The binder covered a surface made mostly of loops, bordered by short stretches of strand, on a hemagglutinin from Gammaproteobacteria (possibly a single domain of it). This patch offered exposed backbone, a few hydrophobic side chains, glutamines and lysines.

Target sequence: MKEFLTQPGFGAQIKNSTQKTSQIYQGQSVYKANNNIGQVIKKGDQLYLDGQHKNHLEVFDNKGKFKAVLNLDGTVNQPKTDAAKGRKL

Starting design, a helical minibinder of 91 residues: SVEELMQNYLNIVEKSAAKSIEIVLEKGLSEKEVEEEAEYLIRTYYDTLEEFIEDNAEELSEKDVKELRKKMKKIMKDFRKELFYRWRLLQ

A model of the two together, with the target as the first chain:
């Protein structure tokens, strides 16, 4: 997660618009959106970076319900989003 | 108190690790893949410990940090044991 947040573009946008929480999921710190980010991430949504491949961001709502998988450029990864339906934080 | 701060962190790790076991077991992995997943997860949990220590350095004594590392080692040992025990039951 830290390496992604130091990158220009989408990583910087996420860094500027989220805060690290005390919650841990799959050994990764969970970040919470302070405001809407693009069309997918809404204020209060929760995020973590898939750490094993470090190639996508998982988005959950404020209640921990799965919303979408985003590529690191901010676009929706539809195949991974479809495969991840039903996940819960 | 410092004791409550440390215990809250350790409780969060324990809950997260228990959920990670469920998630890993749902993947239907081979023994080698479970071992790789476990090693990766243990490393990332230790990374959160280092972040916690850094974030709370003004409140934590050297004795507190040593206690945290000792308790984390036990949590991770128990996590690995429980994961493989349950994985074997599914075979």
């Amino acid at each position: 997660m830290k390496e992604f947040l130091t990158q220009p573009g989408f990583g910087a946008q996420i860094k500027n618009s989220t805060q690290k929480t005390s919650q841990i999921y799959q050994g990764q710190s969970v970040y919470k959106a302070n405001n809407n980010i693009g069309q997918v991430i809404k204020k209060g949504d929760q995020l973590y970076l898939d750490g094993q491949h470090k190639n996508h961001l998982e988005v959950f709502d404020n209640k921990g319900k799965f919303k979408a998988v985003l590529n690191l450029d901010g676009t929706v990864n539809q195949p991974k989003t479809d495969a991840a339906k039903g996940r819960k934080l | 108190s410092v004791e409550e701060l440390m215990q809250n962190y350790l409780n969060i790790v324990e809950k997260s690790a228990a959920k990670s076991i469920e998630i890993v077991l749902e993947k239907g992995l081979s023994e080698k893949e479970v071992e790789e997943e476990a090693e990766y997860l243990i490393r990332t949990y230790y990374d959160t410990l280092e972040e916690f220590i850094e974030d709370n350095a003004e409140e934590l004594s050297e004795k507190d940090v040593k206690e945290l590392r000792k308790k984390m080692k036990k949590i991770m040992k128990d996590f690995r044991k429980e994961l493989f025990y349950r994985w074997r039951l599914l075979q």

Two binder helices met the target loop running from S22 to G27. From helix 1, I12 and S16 lay against target I24, while K19 and I23 touched target Y25. From helix 2, L41, T44, Y45 and T48 lined the same loop, Y40 reached target G51 and Q52, and E51 and D55 paired with target K20.

All structures and effects on binding described here were computed, and none was measured in a laboratory. Each mutant was built from, and compared with, the best design so far, called the baseline.

## Mutant 1

Within the binder, I23->F + D55->S greatly decreased predicted affinity. I23 had rested on target Y25 and Q26, and D55 had formed a salt bridge with target K20. The mutant could not be placed reliably, so the bulkier ring, the missing charge or both may have been responsible.

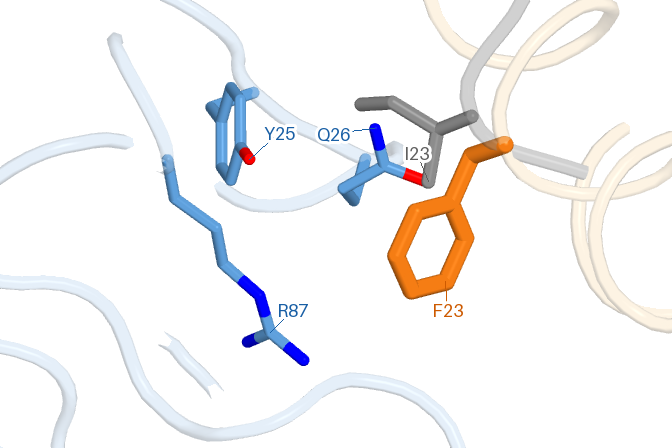
I23->F is shown with the old side chain in gray, the new one in orange, and target Y25, Q26 and R87 in blue. These views use one predicted model apiece and draw its polar contacts as dashes; the text follows the consensus of the predictions, so the two can differ.

## Mutant 2

With E39->K, the modelled complex stayed about as stable as before. Neither side chain at this helix 2 position made lasting contact with the target, which probably explained why reversing the charge mattered so little. The mutation was not kept.

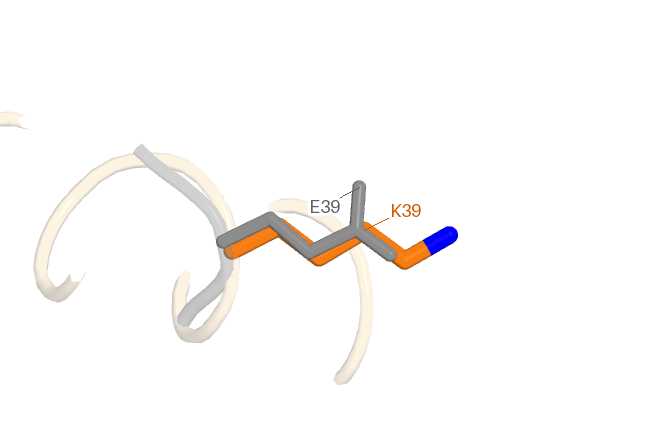
E39->K is shown, with no target residue near enough to draw.

## Mutant 3

Predicted affinity for S20->N + I23->K fell sharply. Binder S20 had hydrogen-bonded to target Q26, beside the spot where I23 packed. A larger polar group and a new charge may have suited that shared site poorly, although no dependable bound structure emerged to show it.

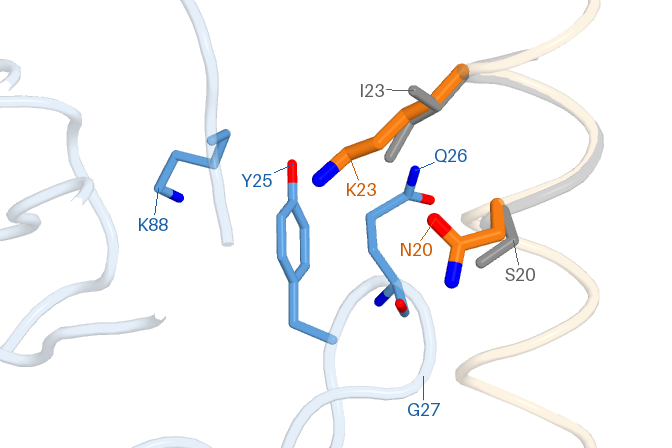
S20->N + I23->K is overlaid on the earlier pose, near target Y25, Q26, G27 and K88.

## Mutant 4

On this prediction, K19->E + L41->Q would make binding weaker. K19 had touched target Y25 and L89 and hydrogen-bonded to the backbone of target K88 and L89, while L41 lay against target Q26. Glutamate cannot donate such bonds, and glutamine is more polar than leucine, but the mutant's uncertain placement left both explanations open.

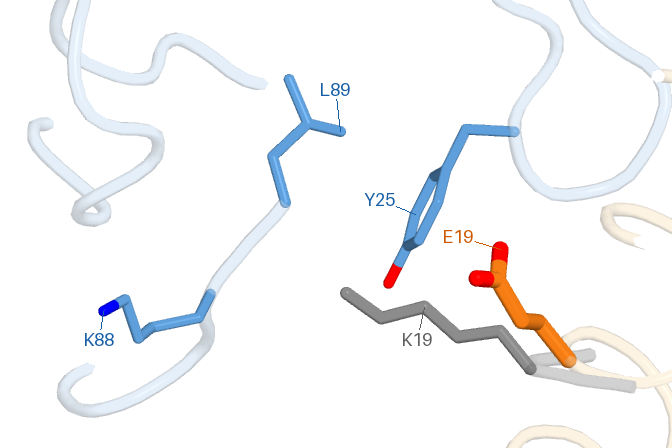
K19->E appears beside target Y25, K88 and L89.

## Mutant 5

T48->N was evaluated next, and this binder was predicted to bind more strongly than the baseline. Asparagine kept threonine's contact with target I24 and added a hydrogen bond to target S29, plausibly because its amide reached farther. Elsewhere, binder Y9 met target I24 and binder Y45 met target Q26, while binder E37 lost its bond to target Q52. This mutant became the baseline.

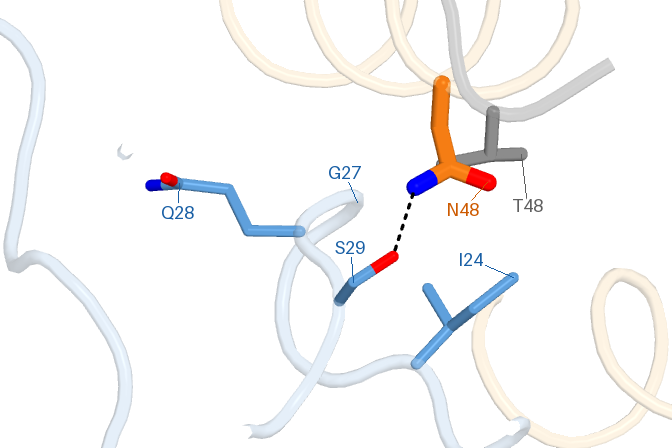
T48->N appears with target I24, G27, Q28 and S29.

## Mutant 6

The I12->M + E51->A change greatly reduced the binder's computed affinity. I12 had packed against target S22 and I24, and E51 had touched target K2 and formed a salt bridge with target K20. Alanine could not supply that charge, but without a credible bound arrangement, methionine's share of the loss remained unknown.

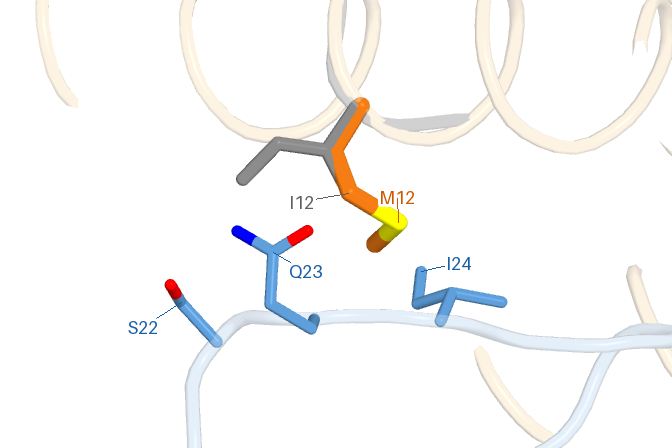
I12->M is overlaid on the earlier pose beside target S22, Q23 and I24.

## Mutant 7

Owing to Y40->S + N48->D, the modelled complex weakened severely, and its geometry became uncertain. Y40 had covered target G51 and Q52 and bonded to that glycine's backbone, a span probably beyond serine. Aspartate, meanwhile, replaced the neutral amide beside target I24 and S29 with a charged group unable to donate a hydrogen bond.

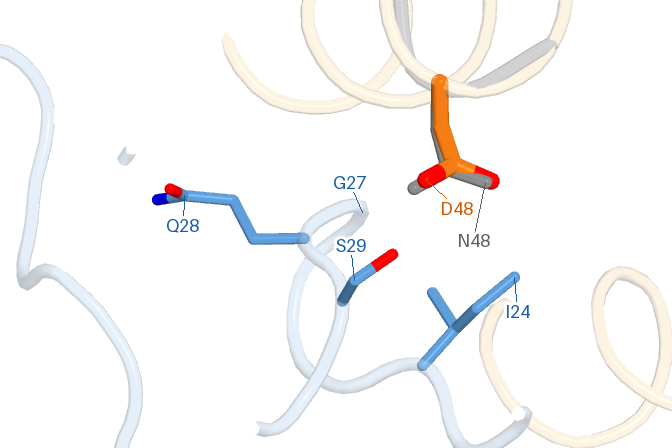
N48->D is overlaid on the earlier pose with target I24, G27, Q28 and S29.

## Mutant 8

Predicted affinity for Y45->N + N48->L went down. The Y45 ring had spread over target I24, Q26 and G27, whereas asparagine only grazed the isoleucine and glycine. L48 packed against target I24, G27 and Q28 but gave up the bond to target S29, and binder S16 lost its bond to the target I24 backbone. The new packing apparently failed to offset these losses.

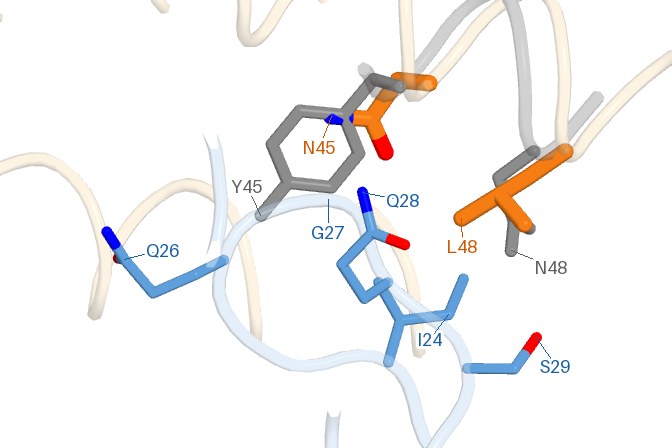
Y45->N + N48->L is shown with target I24, Q26, G27, Q28 and S29.

## Mutant 9

As modelled, L41->R + E51->Q would make binding much weaker. A long, charged side chain replaced the leucine against target Q26, and the acid paired with target K20 became neutral. Both made the binder more positive toward a lysine-bearing surface, a possible cause that the poorly defined complex could not confirm.

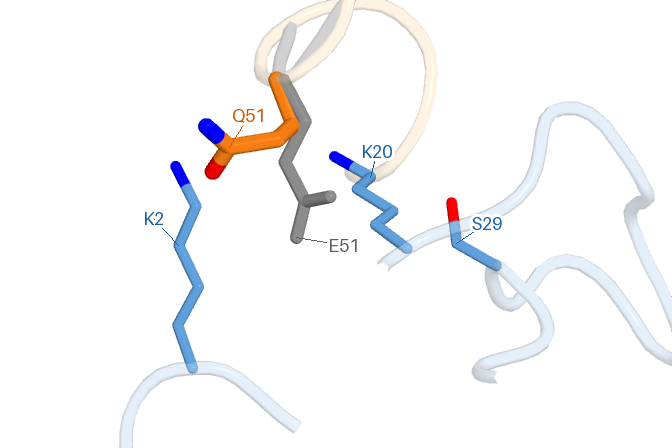
E51->Q is overlaid on the earlier pose near target K2, K20 and S29.

## Mutant 10

The binder carrying E36->D + E51->D was expected to bind about as strongly as the baseline. Position 36 had no persistent contact in either form. D51 still touched target K2 and moved its salt bridge there from target K20, suggesting that either lysine could serve as partner. Neither mutation was retained.

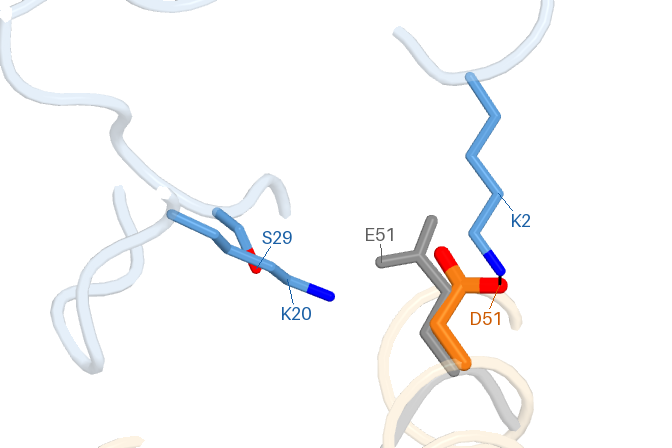
E51->D appears with target K2, K20 and S29.

## Mutant 11

Within the binder, I12->Y + T44->H lowered predicted affinity steeply. I12 had sat against target S22 and I24, and T44 against target G27 and Q28. Rigid rings may have crowded these close approaches to the loop, although the mutant's position was too doubtful to tell.

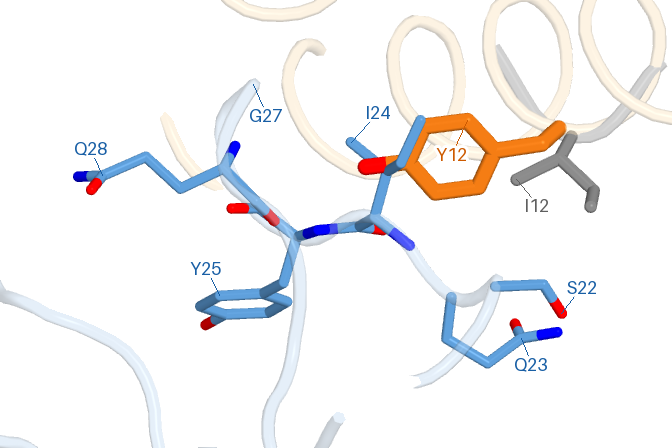
I12->Y is overlaid on the earlier pose near target S22, I24, Y25 and G27.

## Mutant 12

Owing to Y40->R, the computed complex weakened greatly. The ring that had packed against target G51 and Q52 was gone, along with tyrosine's backbone hydrogen bond, and no trustworthy structure showed what arginine did instead. The baseline still carried only T48->N.

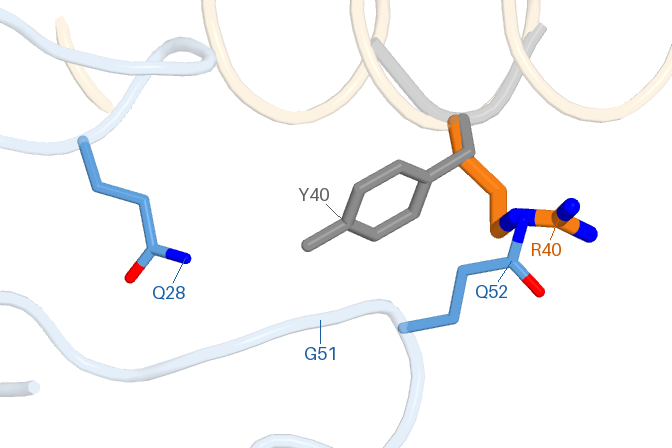
Y40->R is overlaid on the earlier pose beside target Q28, G51 and Q52.

## Mutant 13

Predicted affinity for I12->N + Y40->R went up. N12 exchanged isoleucine's packing for a hydrogen bond to the target S22 backbone, while R40 bonded to the target G51 backbone and lay against target Q52. Binder S16 gained a bond to the target Q26 backbone, although Y45 and N48 left target I24, and Y45 also left target Q26.

Only I12->N distinguished this mutant from the previous one, so it made the difference when arginine was present. The contacts did not explain that dependence, and I12->N was never tried alone. Both mutations entered the baseline.

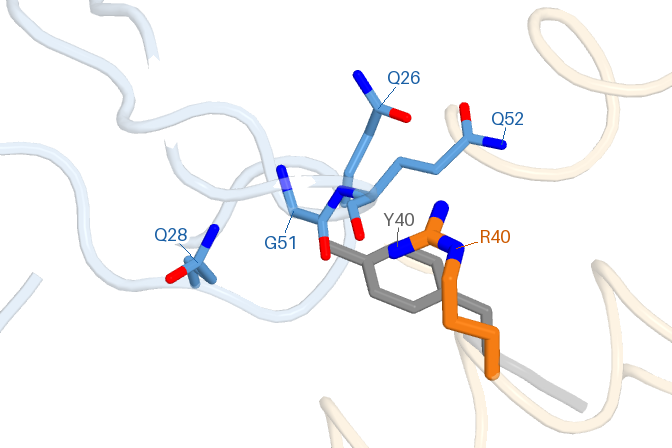
Y40->R appears with target Q26, Q28, G51 and Q52.

## Mutant 14

On this prediction, E54->R would leave binding essentially unchanged. E54, on helix 2, had formed a salt bridge with target K2, whereas arginine found no regular partner. That bridge seemed dispensable, perhaps because other binder acids remained nearby. The baseline kept E54.

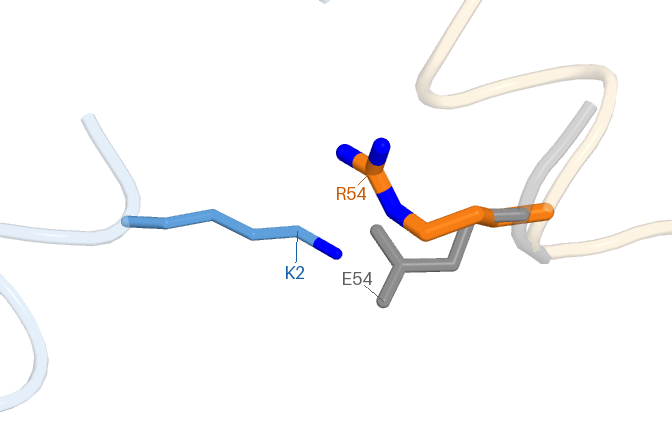
E54->R is shown with target K2.

## Mutant 15

When I23->Y + R40->S was evaluated, the binder was predicted to bind more weakly than the baseline. Y23 kept contact with target Q26 but not Y25, and S40 merely brushed target Q52, without the bond to target G51. Binder K19 lost its bond to the target K88 backbone but touched target L89. New contacts from N12 to target I24 and from S16 to the target G27 backbone apparently did not compensate.

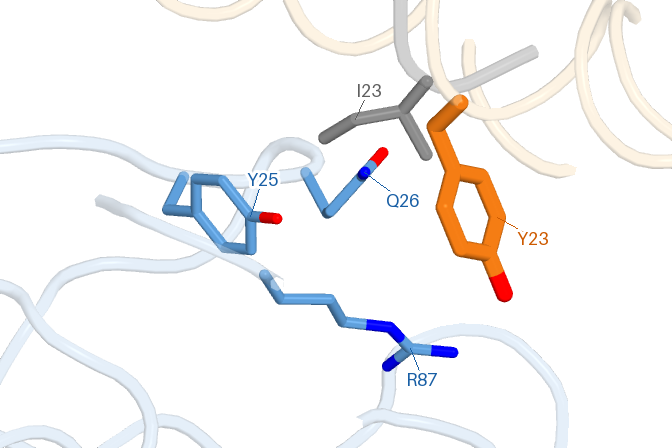
I23->Y appears beside target Y25, Q26 and R87.

## Mutant 16

The T44->L + M72->A change increased the binder's predicted affinity. T44 had touched only target G27, whereas leucine also reached target Q28 and G51, and binder Y45 regained target I24. Position 72, on helix 3, had no sustained target contact before or after. Leucine's broader packing was a plausible cause, but an indirect effect of alanine could not be excluded. Both mutations were carried forward.

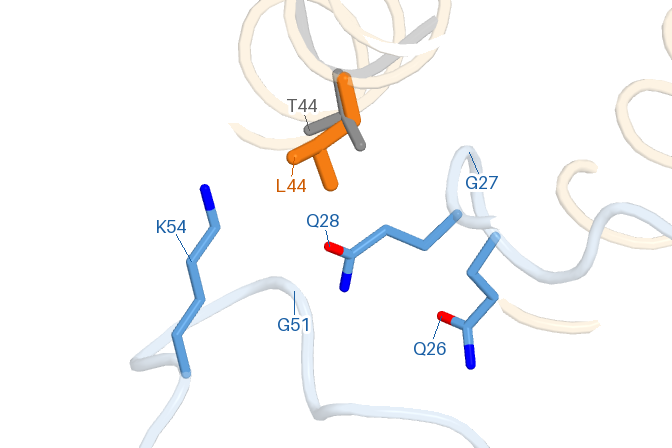
T44->L is shown among target Q26, G27, Q28, G51 and K54.

## Mutant 17

Owing to L44->N, the modelled complex weakened. Asparagine stayed against target G27 and hydrogen-bonded to the target G51 backbone, but lost leucine's packing against target Q28 and G51. Nonpolar contact across this gap seemed to be worth more than the added bond, and L44 remained.

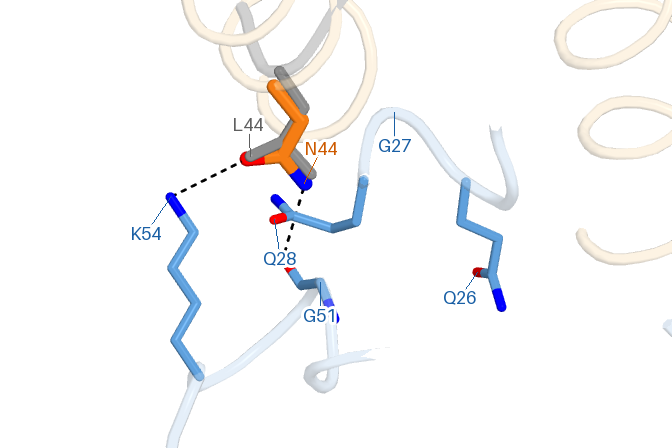
L44->N is shown among target Q26, G27, Q28, G51 and K54.

## The resulting design

Mutant 16 was the best design overall. It carried I12->N + Y40->R + T44->L + T48->N + M72->A and was predicted to bind far better than the starting design, through a confidently modelled interface.

Final sequence: SVEELMQNYLNNVEKSAAKSIEIVLEKGLSEKEVEEEAERLIRLYYDNLEEFIEDNAEELSEKDVKELRKKAKKIMKDFRKELFYRWRLLQ

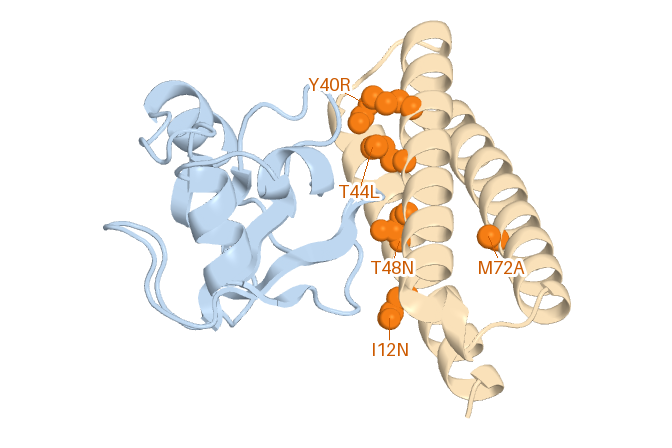
The whole final complex is shown with the target in pale blue, the binder in pale orange and the side chains changed from the start as orange spheres.

The predictions favored a binder that packed closely around target I24 to Q28 and hydrogen-bonded to the exposed backbone nearby. Hydrophobic and aromatic side chains supplied much of the packing: binder Y9, I23, L41, L44 and Y45. Polar side chains of suitable length supplied the backbone bonds, with binder N12, S16, K19 and R40 reaching target S22, I24, K88 and G51, respectively. Arginine at position 40 was favored only alongside N12. A neutral amide at binder position 48 reached target S29, and acids at 51 and 55 met target K2 and K20, with aspartate apparently tolerated at 51.

The predictions disfavored asparagine in place of binder L44, and R40 while I12 remained. More tentatively, because these mutations came in pairs, they argued against rings at binder positions 12, 23 and 44, short side chains at 40 and 45, polar replacements for I23 or L41, replacing N48, reversing the charge at 19, and removing the acids at 51 or 55.